# Antibody substitutions against a KfrA DNA-binding domain protein

The target is a bacterial KfrA N-terminal DNA-binding domain-containing protein.

Target sequence: MACAALSRLDVKRARDSLVTQGQHPSIDELCIALGNVGSKTTIHRYLKELEEEEGAALARTGSLSDTIQDLSSAGGALG

Starting antibody Fv, with VH and VL each numbered sequentially: VH: EVQLVQSGAEVKKPGESLKISCKGSGYTFTNRDIGWVRQMPGKGLEWMGDIDTGNSFTYYSEKFKVQVTISADKSISTAYLQWSSLKASDTAMYYCARETVGTPNGLAYWGQGTLVTVSS VL: DIVMTQTPLSLSVTPGQPASISCRSSQSLFDSNIGNLLHWYLQKPGQSPQLLIYEASNRLEGVPDRFSGSGSGTDFTLKISRVEAEDVGVYYCMQTHDILLTFGQGTKVEIK

Modelled complex:
């Protein structure tokens, strides 16, 4: 199998999928969801970059973004 | 067992180029990042940067990003630290280190160090 | 960059006595996906650094239980319950919370 290197989009999808399933996206759960491809360092750095982008987008868009951020901070499943 | 073996000590003159190496063994090379750490004589540890050996992506300390190039050759399980033009202030011990599986960039495995001396 | 500040910078300890080293960060090192991304290293004279404690409080396998780490957020402590001759060296804290990593200045531990 000719797998490409782990991408930021792969990490975003894994995180969002875990949250949709009602699971906390711990680094260990993310590694498992990604098939143990990529280093924990890369996953962590990609998450930091995504959080910066999502934080900037939430600041620009106002109240809907606040609602999504509140659900994420509570660690709850998005329903 | 995980081992990182670095190339030998170097004595260079200002303006010369240099490429030092770090060969990893006892694990799947492309699954773990390799970092480089500088220690100037009598000084503390400074993180220079690291490479994800699976995708070749690099991160550099702001201090070092113009000074050095980090690279890797997957086919021989080796990471590199490279200068195009050495300065006397580059005299230092240089370590490579590999992260543990337990935490991001928890540098658990260290090479023996490569002493680089740059003098006129 | 996250600034890591160690105190003291030097420590002279009678053999068998405890030692305590503080590390403070300019920003919280807590990550909701991982925990507190603060790690402790020892560099013995003439040797490469070795990892002792990861994520504030987890001892690496093979590290003696006289070493313990505690703290969270911005304030962290490494304790050695009974200092032995083999514990001499320079101790560093290091954060991996930021994309760009930083070490503290180091704490030199000597036996008096």
């Amino acid at each position: 199998m000719a797998c490409a290197a782990l991408s930021r989009l792969d990490v975003k999808r894994a995180r969002d999928s875990l949250v949709t399933q009602g699971q906390h996206p711990s680094i260990d759960e993310l590694c498992i969801a990604l098939g143990n491809v990529g280093s924990k360092t890369t996953i962590h750095r990609y998450l930091k970059e995504l959080e910066e982008e999502e934080g900037a987008a939430l600041a620009r868009t106002g109240s809907l973004s606040d609602t999504i951020q509140d659900l994420s901070s509570a660690g709850g499943a998005l329903g | 067992e995980v081992q990182l073996v670095q190339s030998g000590a170097e004595v260079k003159k200002p303006g010369e180029s240099l490429k030092i190496s770090c060969k990893g063994s006892g694990y799947t090379f492309t699954n773990r990042d390799i970092g480089w750490v500088r220690q100037m004589p009598g000084k503390g540890l400074e993180w220079m940067g690291d490479i994800d050996t699976g995708n070749s992506f690099t991160y550099y300390s702001e201090k070092f990003k113009v000074q050095v190039t980090i690279s890797a050759d997957k086919s021989i399980s080796t990471a590199y630290l490279q200068w195009s033009s050495l300065k006397a202030s580059d005299t230092a011990m240089y370590y490579c280190a590999r992260e543990t599986v337990g935490t991001p960039n928890g540098l658990a495995y260290w090479g023996q160090g490569t002493l680089v001396t740059v003098s006129s | 960059d996250i600034v890591m500040t160690q105190t003291p910078l030097s420590l002279s300890v009678t053999p068998g006595q405890p030692a305590s080293i503080s590390c403070r960060s300019s920003q919280s090192l807590f990550d909701s996906n991982i925990g507190n991304l603060l790690h402790w290293y020892l560099q013995k004279p003439g040797q490469s650094p070795q990892l002792l404690i990861y994520e504030a409080s987890n001892r690496l396998e093979g590290v003696p239980d006289r070493f313990s780490g505690s703290g969270s957020g911005t304030d962290f402590t490494l304790k050695i319950s009974r200092v032995e001759a083999e514990d001499v060296g320079v101790y560093y804290c290091m954060q991996t919370h930021d994309i760009l990593l930083t070490f503290g200045q180091g704490t030199k531990v000597e036996i008096k």

All structures and binding effects described here come from computational prediction, not from experiment.

## VH loops and nearby positions

Problem 1. Is VH P104→W, in CDR-H3, predicted to strengthen or weaken binding?

Solution. It is predicted to weaken it. The proline nestles against target K40, T41 and H44, whereas the tryptophan variant cannot be placed reliably. The large indole probably does not fit so close to the helix. The starting design remains the reference, meaning the best design so far.

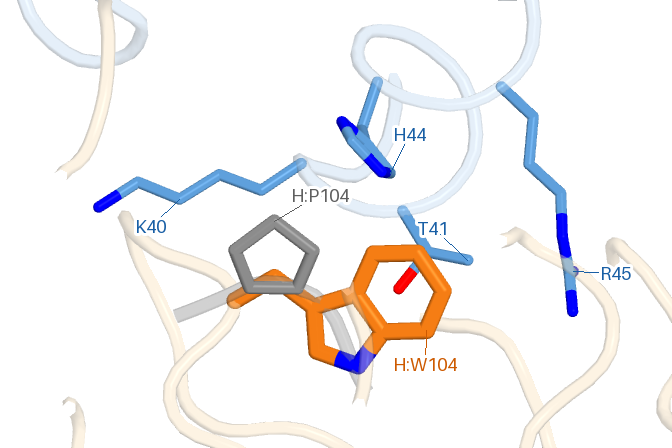
VH P104→W is overlaid on the reference pose near target K40, T41, H44 and R45, with the old side chain gray, the new one orange and target residues blue. Each close-up shows one of several predicted models, with close polar atoms joined by dashes; the text follows the consensus of the predictions, so the two can differ.

Problem 2. Sort VH E99→T with VH T103→Y into a predicted bin: stronger binder, weaker binder or no change.

Solution. Weaker binder, as modelled. In the reference, VH E99 hydrogen-bonds to target T41, while VH T103 has no consistent partner. The variant's placement is uncertain. Threonine may be too short to replace glutamate, but either substitution could be responsible.

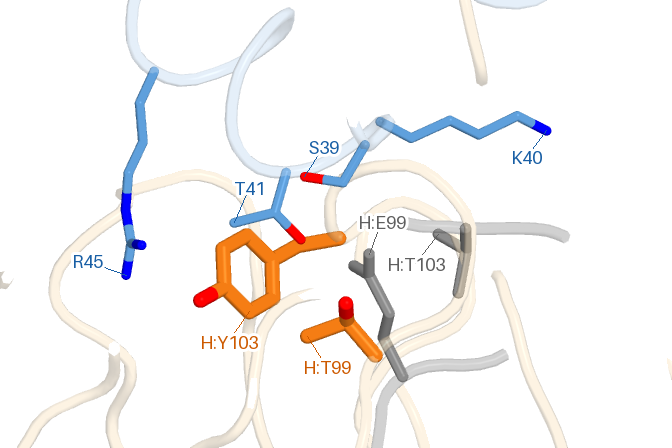
VH E99→T and T103→Y are overlaid on the reference pose near target S39, K40, T41 and R45.

Problem 3. Does VH T103→L tend to improve or spoil predicted binding?

Solution. It tends to spoil it. The threonine has no stable target contact to lose, and the leucine variant yields no dependable complex, so the contacts leave this result unexplained.

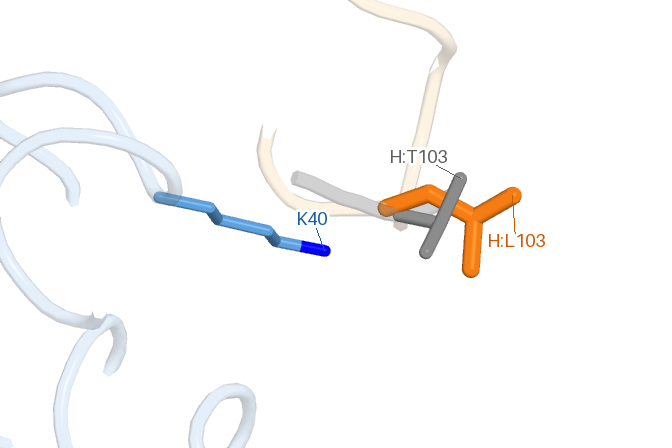
VH T103→L is shown beside target K40.

Problem 4. Are VH Y59→Q and VL D31→W together expected to strengthen or weaken binding?

Solution. They are expected to weaken it. VH Y59 lies against target R45 and hydrogen-bonds to target E49, while VL D31 only grazes target H44 and K48. The new contacts are uncertain. Losing the aromatic face beside arginine could hurt, as could crowding by tryptophan.

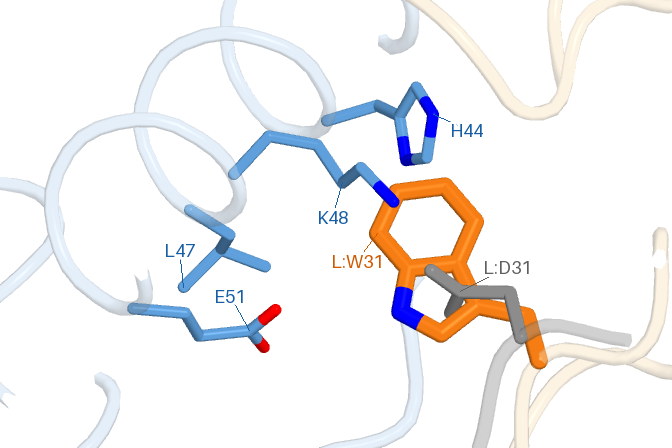
VL D31→W is overlaid on the reference pose near target H44, L47, K48 and E51.

Problem 5. Which prediction fits VH G102→P: stronger binder, weaker binder or no change?

Solution. A weaker binder is predicted. The glycine just brushes target K40, and the variant has no clear binding arrangement. Proline restricts backbone angles and removes an amide hydrogen, so it may distort CDR-H3.

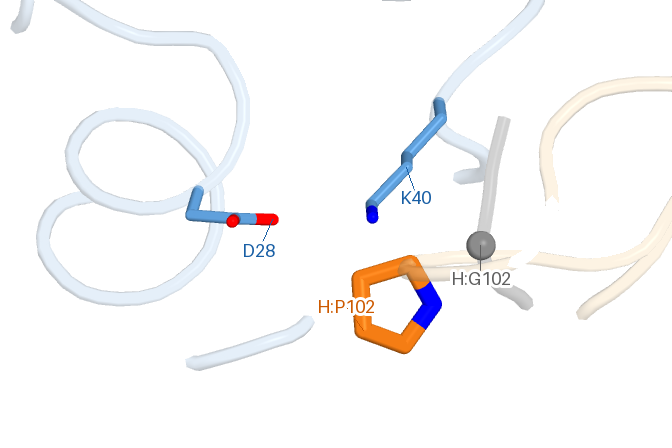
VH G102→P is overlaid on the reference pose near target D28 and K40.

Problem 6. Would VH N105→S improve or spoil modelled binding?

Solution. It would spoil it. The asparagine rests against target T41 and also forms a backbone hydrogen bond with it. The variant cannot be positioned with confidence. Serine is also polar, but may be too small to fill this space.

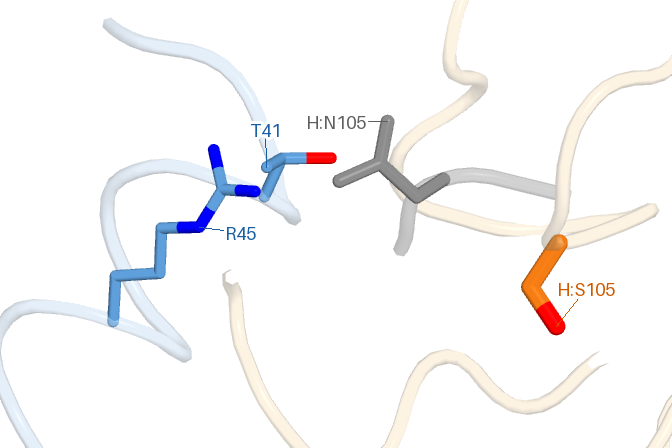
VH N105→S is overlaid on the reference pose near target T41 and R45.

## Around target H44 and R45

Problem 7. Are VL T96→V and VL L101→I, both in CDR-L3, predicted to strengthen or weaken binding?

Solution. The pair is predicted to strengthen it and enters the reference. VL 96 keeps its backbone hydrogen bond to target H44, and VL 101 still skims target R45. The gains lie elsewhere: VL L37 settles against target H44, and VH N105 adds a hydrogen bond to target T41. The substitutions may adjust how the neighboring loops sit, though this trial cannot divide the credit.

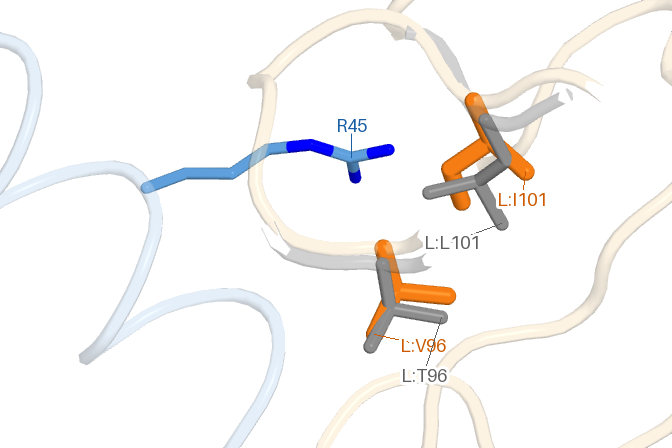
VL T96→V and L101→I are shown with target R45.

Problem 8. Classify the prediction for VH D50→E with VL V96→T: stronger binder, weaker binder or no change.

Solution. Weaker binder, as computed. VH 50 retains its salt bridge to target R45, and VL 96 its backbone bond to target H44. However, hydrogen bonds from VH Y59 to target E49 and from VH E99 to target S39 disappear, as does VL L37's contact with target H44. VH D33 gains a salt bridge to target R45, but VL D31 approaches the like-charged target E51. These indirect costs seem to outweigh the gain.

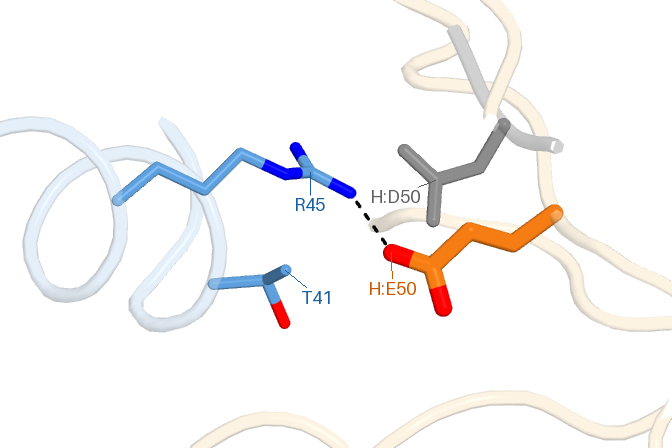
VH D50→E is shown with target T41 and R45.

## The VL loops and positions across the interface

Problem 9. Is VH P104→L with VL S32→R predicted to strengthen or weaken binding?

Solution. It is predicted to weaken it greatly. In the reference, VH P104 fits against target K40 and H44, and VL S32 makes a backbone hydrogen bond with target H24. No reliable complex emerges for the variant. Losing proline's compact ring is a plausible cause, as in trial 1, but this pair alone cannot establish that.

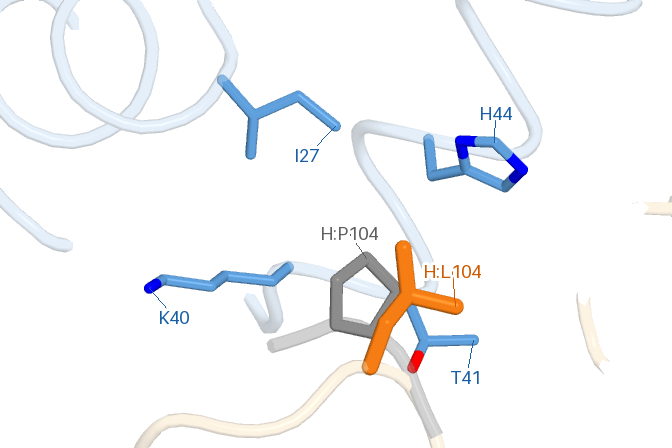
VH P104→L is shown with target I27, K40, T41 and H44.

Problem 10. Do VH D52→S and VL N33→P together tend to improve or spoil predicted binding?

Solution. They spoil it severely. VH D52 hydrogen-bonds to target T42. VL N33 bonds to the target backbone at P25 and I27 and touches target S26 and L47. The variant's geometry is unresolved, but proline could disrupt the backbone pairing, and serine may fall short of target T42.

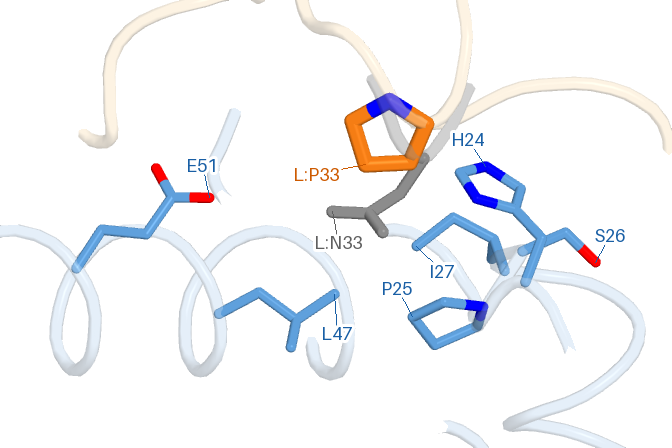
VL N33→P is shown with target H24, P25, S26, I27, L47 and E51.

Problem 11. Sort VL V96→T alone into a predicted bin: stronger binder, weaker binder or no change.

Solution. Weaker binder, by prediction. The backbone bond to target H44 survives, but VL L37 loses contact with that histidine, and VL I99 with target E49. Valine and threonine have similar shapes, so a methyl in place of a hydroxyl probably supports the surrounding packing. This reversal could also account for trial 8, leaving the effect of VH D50→E unknown.

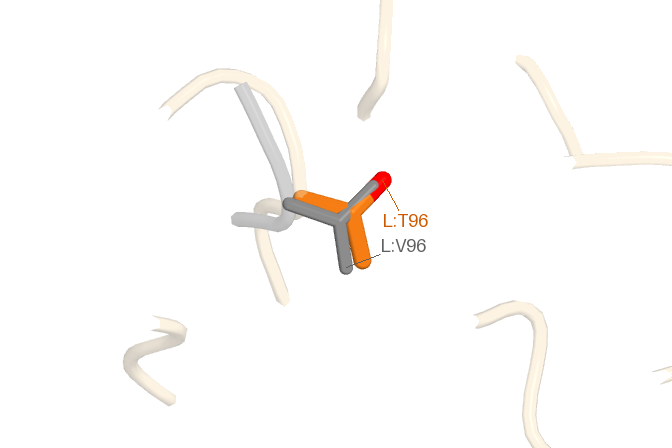
VL V96→T is shown with no target residue near enough to draw.

Problem 12. Is VL S32→R alone predicted to strengthen or weaken binding?

Solution. Neither; predicted binding stays about the same, and the reference keeps serine. Arginine preserves the backbone bond to target H24 and adds a salt bridge to target E51, while VL I99 loses contact with target E49. That loss, or the cost of immobilizing arginine, may cancel the gain. VH P104→L therefore looks like the main liability in trial 9.

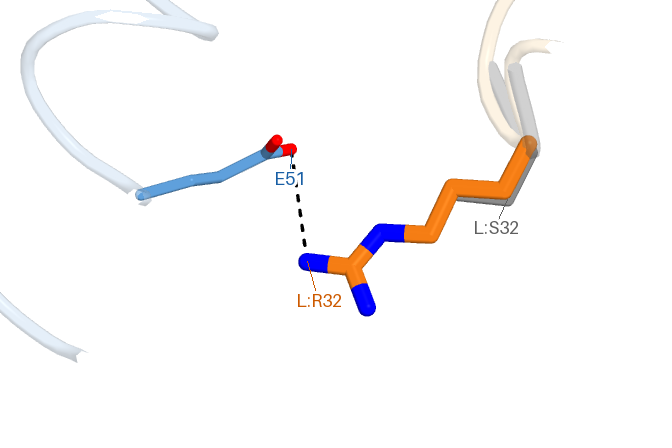
VL S32→R is shown with target E51.

Problem 13. Would VL S32→T with VL I34→Y improve or spoil computed binding?

Solution. It would spoil it badly. VL I34 sits against target I27 and H44, and the variant has no trustworthy placement. Since VL 32 binds target H24 through a backbone bond and tolerates arginine, tyrosine's bulk is a reasonable suspect, although branched threonine could also strain CDR-L1.

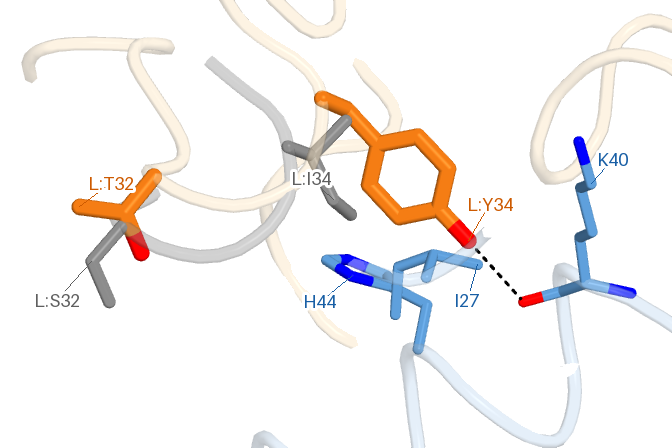
VL I34→Y and S32→T are shown with target I27, K40 and H44.

Problem 14. Which prediction fits VL I34→D with VL I101→P: stronger binder, weaker binder or no change?

Solution. A much weaker binder is predicted, with no well-defined complex. Aspartate would put a charge where isoleucine meets target I27 and H44. VL I101 has only a marginal contact with target R45, but proline could reshape CDR-L3. Either or both may matter.

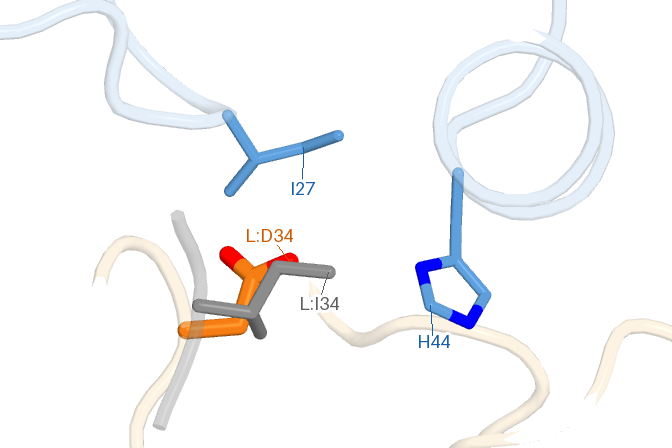
VL I34→D is overlaid on the reference pose near target I27 and H44.

## Along the target helix from T41 to K48

Problem 15. Are VH F57→D and VL H97→E together expected to strengthen or weaken binding?

Solution. They are expected to strengthen it, and both join the reference. VH F57 has no persistent target contact, whereas aspartate hydrogen-bonds to target Y46. VL E97 keeps the backbone bond to target H44 and adds a salt bridge to target K48. VL D31 also closes against target H44. Both new carboxylates find suitable partners, but their contributions are not separated.

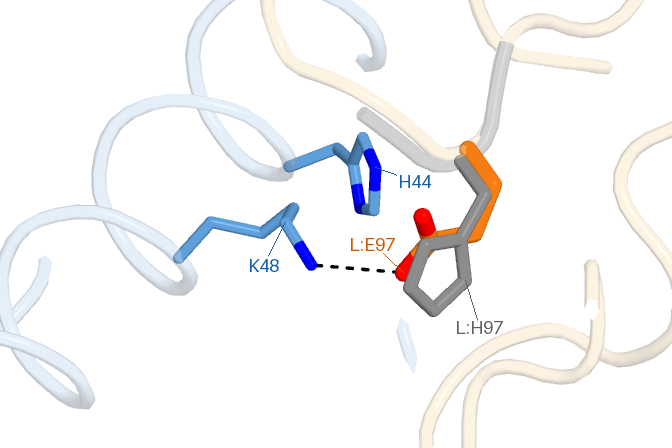
VL H97→E is shown with target H44 and K48.

Problem 16. Does VH D33→L, in CDR-H1, tend to improve or spoil predicted binding?

Solution. It tends to improve it and is carried forward. Leucine gives up a hydrogen bond to target S39 but stays against target T41, which VH P104 now also touches. Target R8 gains a salt bridge to VH D57 and a hydrogen bond to VH Y59. Meanwhile, VH N105 keeps only its backbone bond to target T41, and VL N33 loses its bond to target P25. Burying leucine beside threonine's methyl group may cost less than burying a charge.

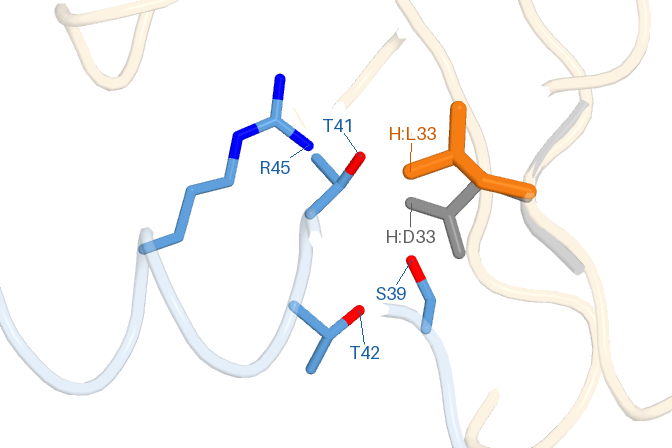
VH D33→L is shown with target S39, T41, T42 and R45.

## The whole interface

The best design combines VH D33→L and F57→D with VL T96→V, H97→E and L101→I. It is predicted to bind far better than the start, with moderate confidence in the modelled interface.

Its sequence: VH: EVQLVQSGAEVKKPGESLKISCKGSGYTFTNRLIGWVRQMPGKGLEWMGDIDTGNSDTYYSEKFKVQVTISADKSISTAYLQWSSLKASDTAMYYCARETVGTPNGLAYWGQGTLVTVSS VL: DIVMTQTPLSLSVTPGQPASISCRSSQSLFDSNIGNLLHWYLQKPGQSPQLLIYEASNRLEGVPDRFSGSGSGTDFTLKISRVEAEDVGVYYCMQVEDILITFGQGTKVEIK

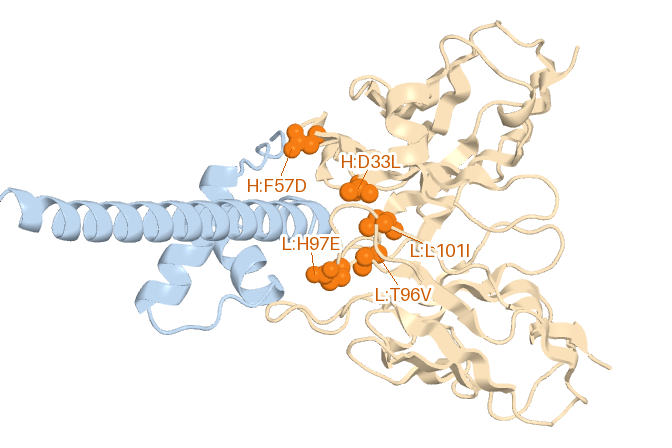
The whole complex is shown with the target pale blue, the binder pale orange and side chains that differ from the start as orange spheres.

The predictions favor acidic residues facing the target's positive charges: VH D50 at R45, VH D57 at R8 and VL E97 at K48. They retain hydrogen-bond acceptors for target hydroxyls, with VH E99 at S39 and T41 and VH D52 at T42, alongside aromatic VH Y59 against target R45.

They also favor moderately sized nonpolar side chains: VH L33 and P104 around target T41, VL I34 and L37 around target H44, and VL I99 along target R45 and K48, with VL V96 in support.

They argue against enlarging VH P104 or disturbing VH G102, T103 and N105. More tentatively, since the evidence comes from paired substitutions, they discourage proline at VL 33 and bulk or charge at VL 34.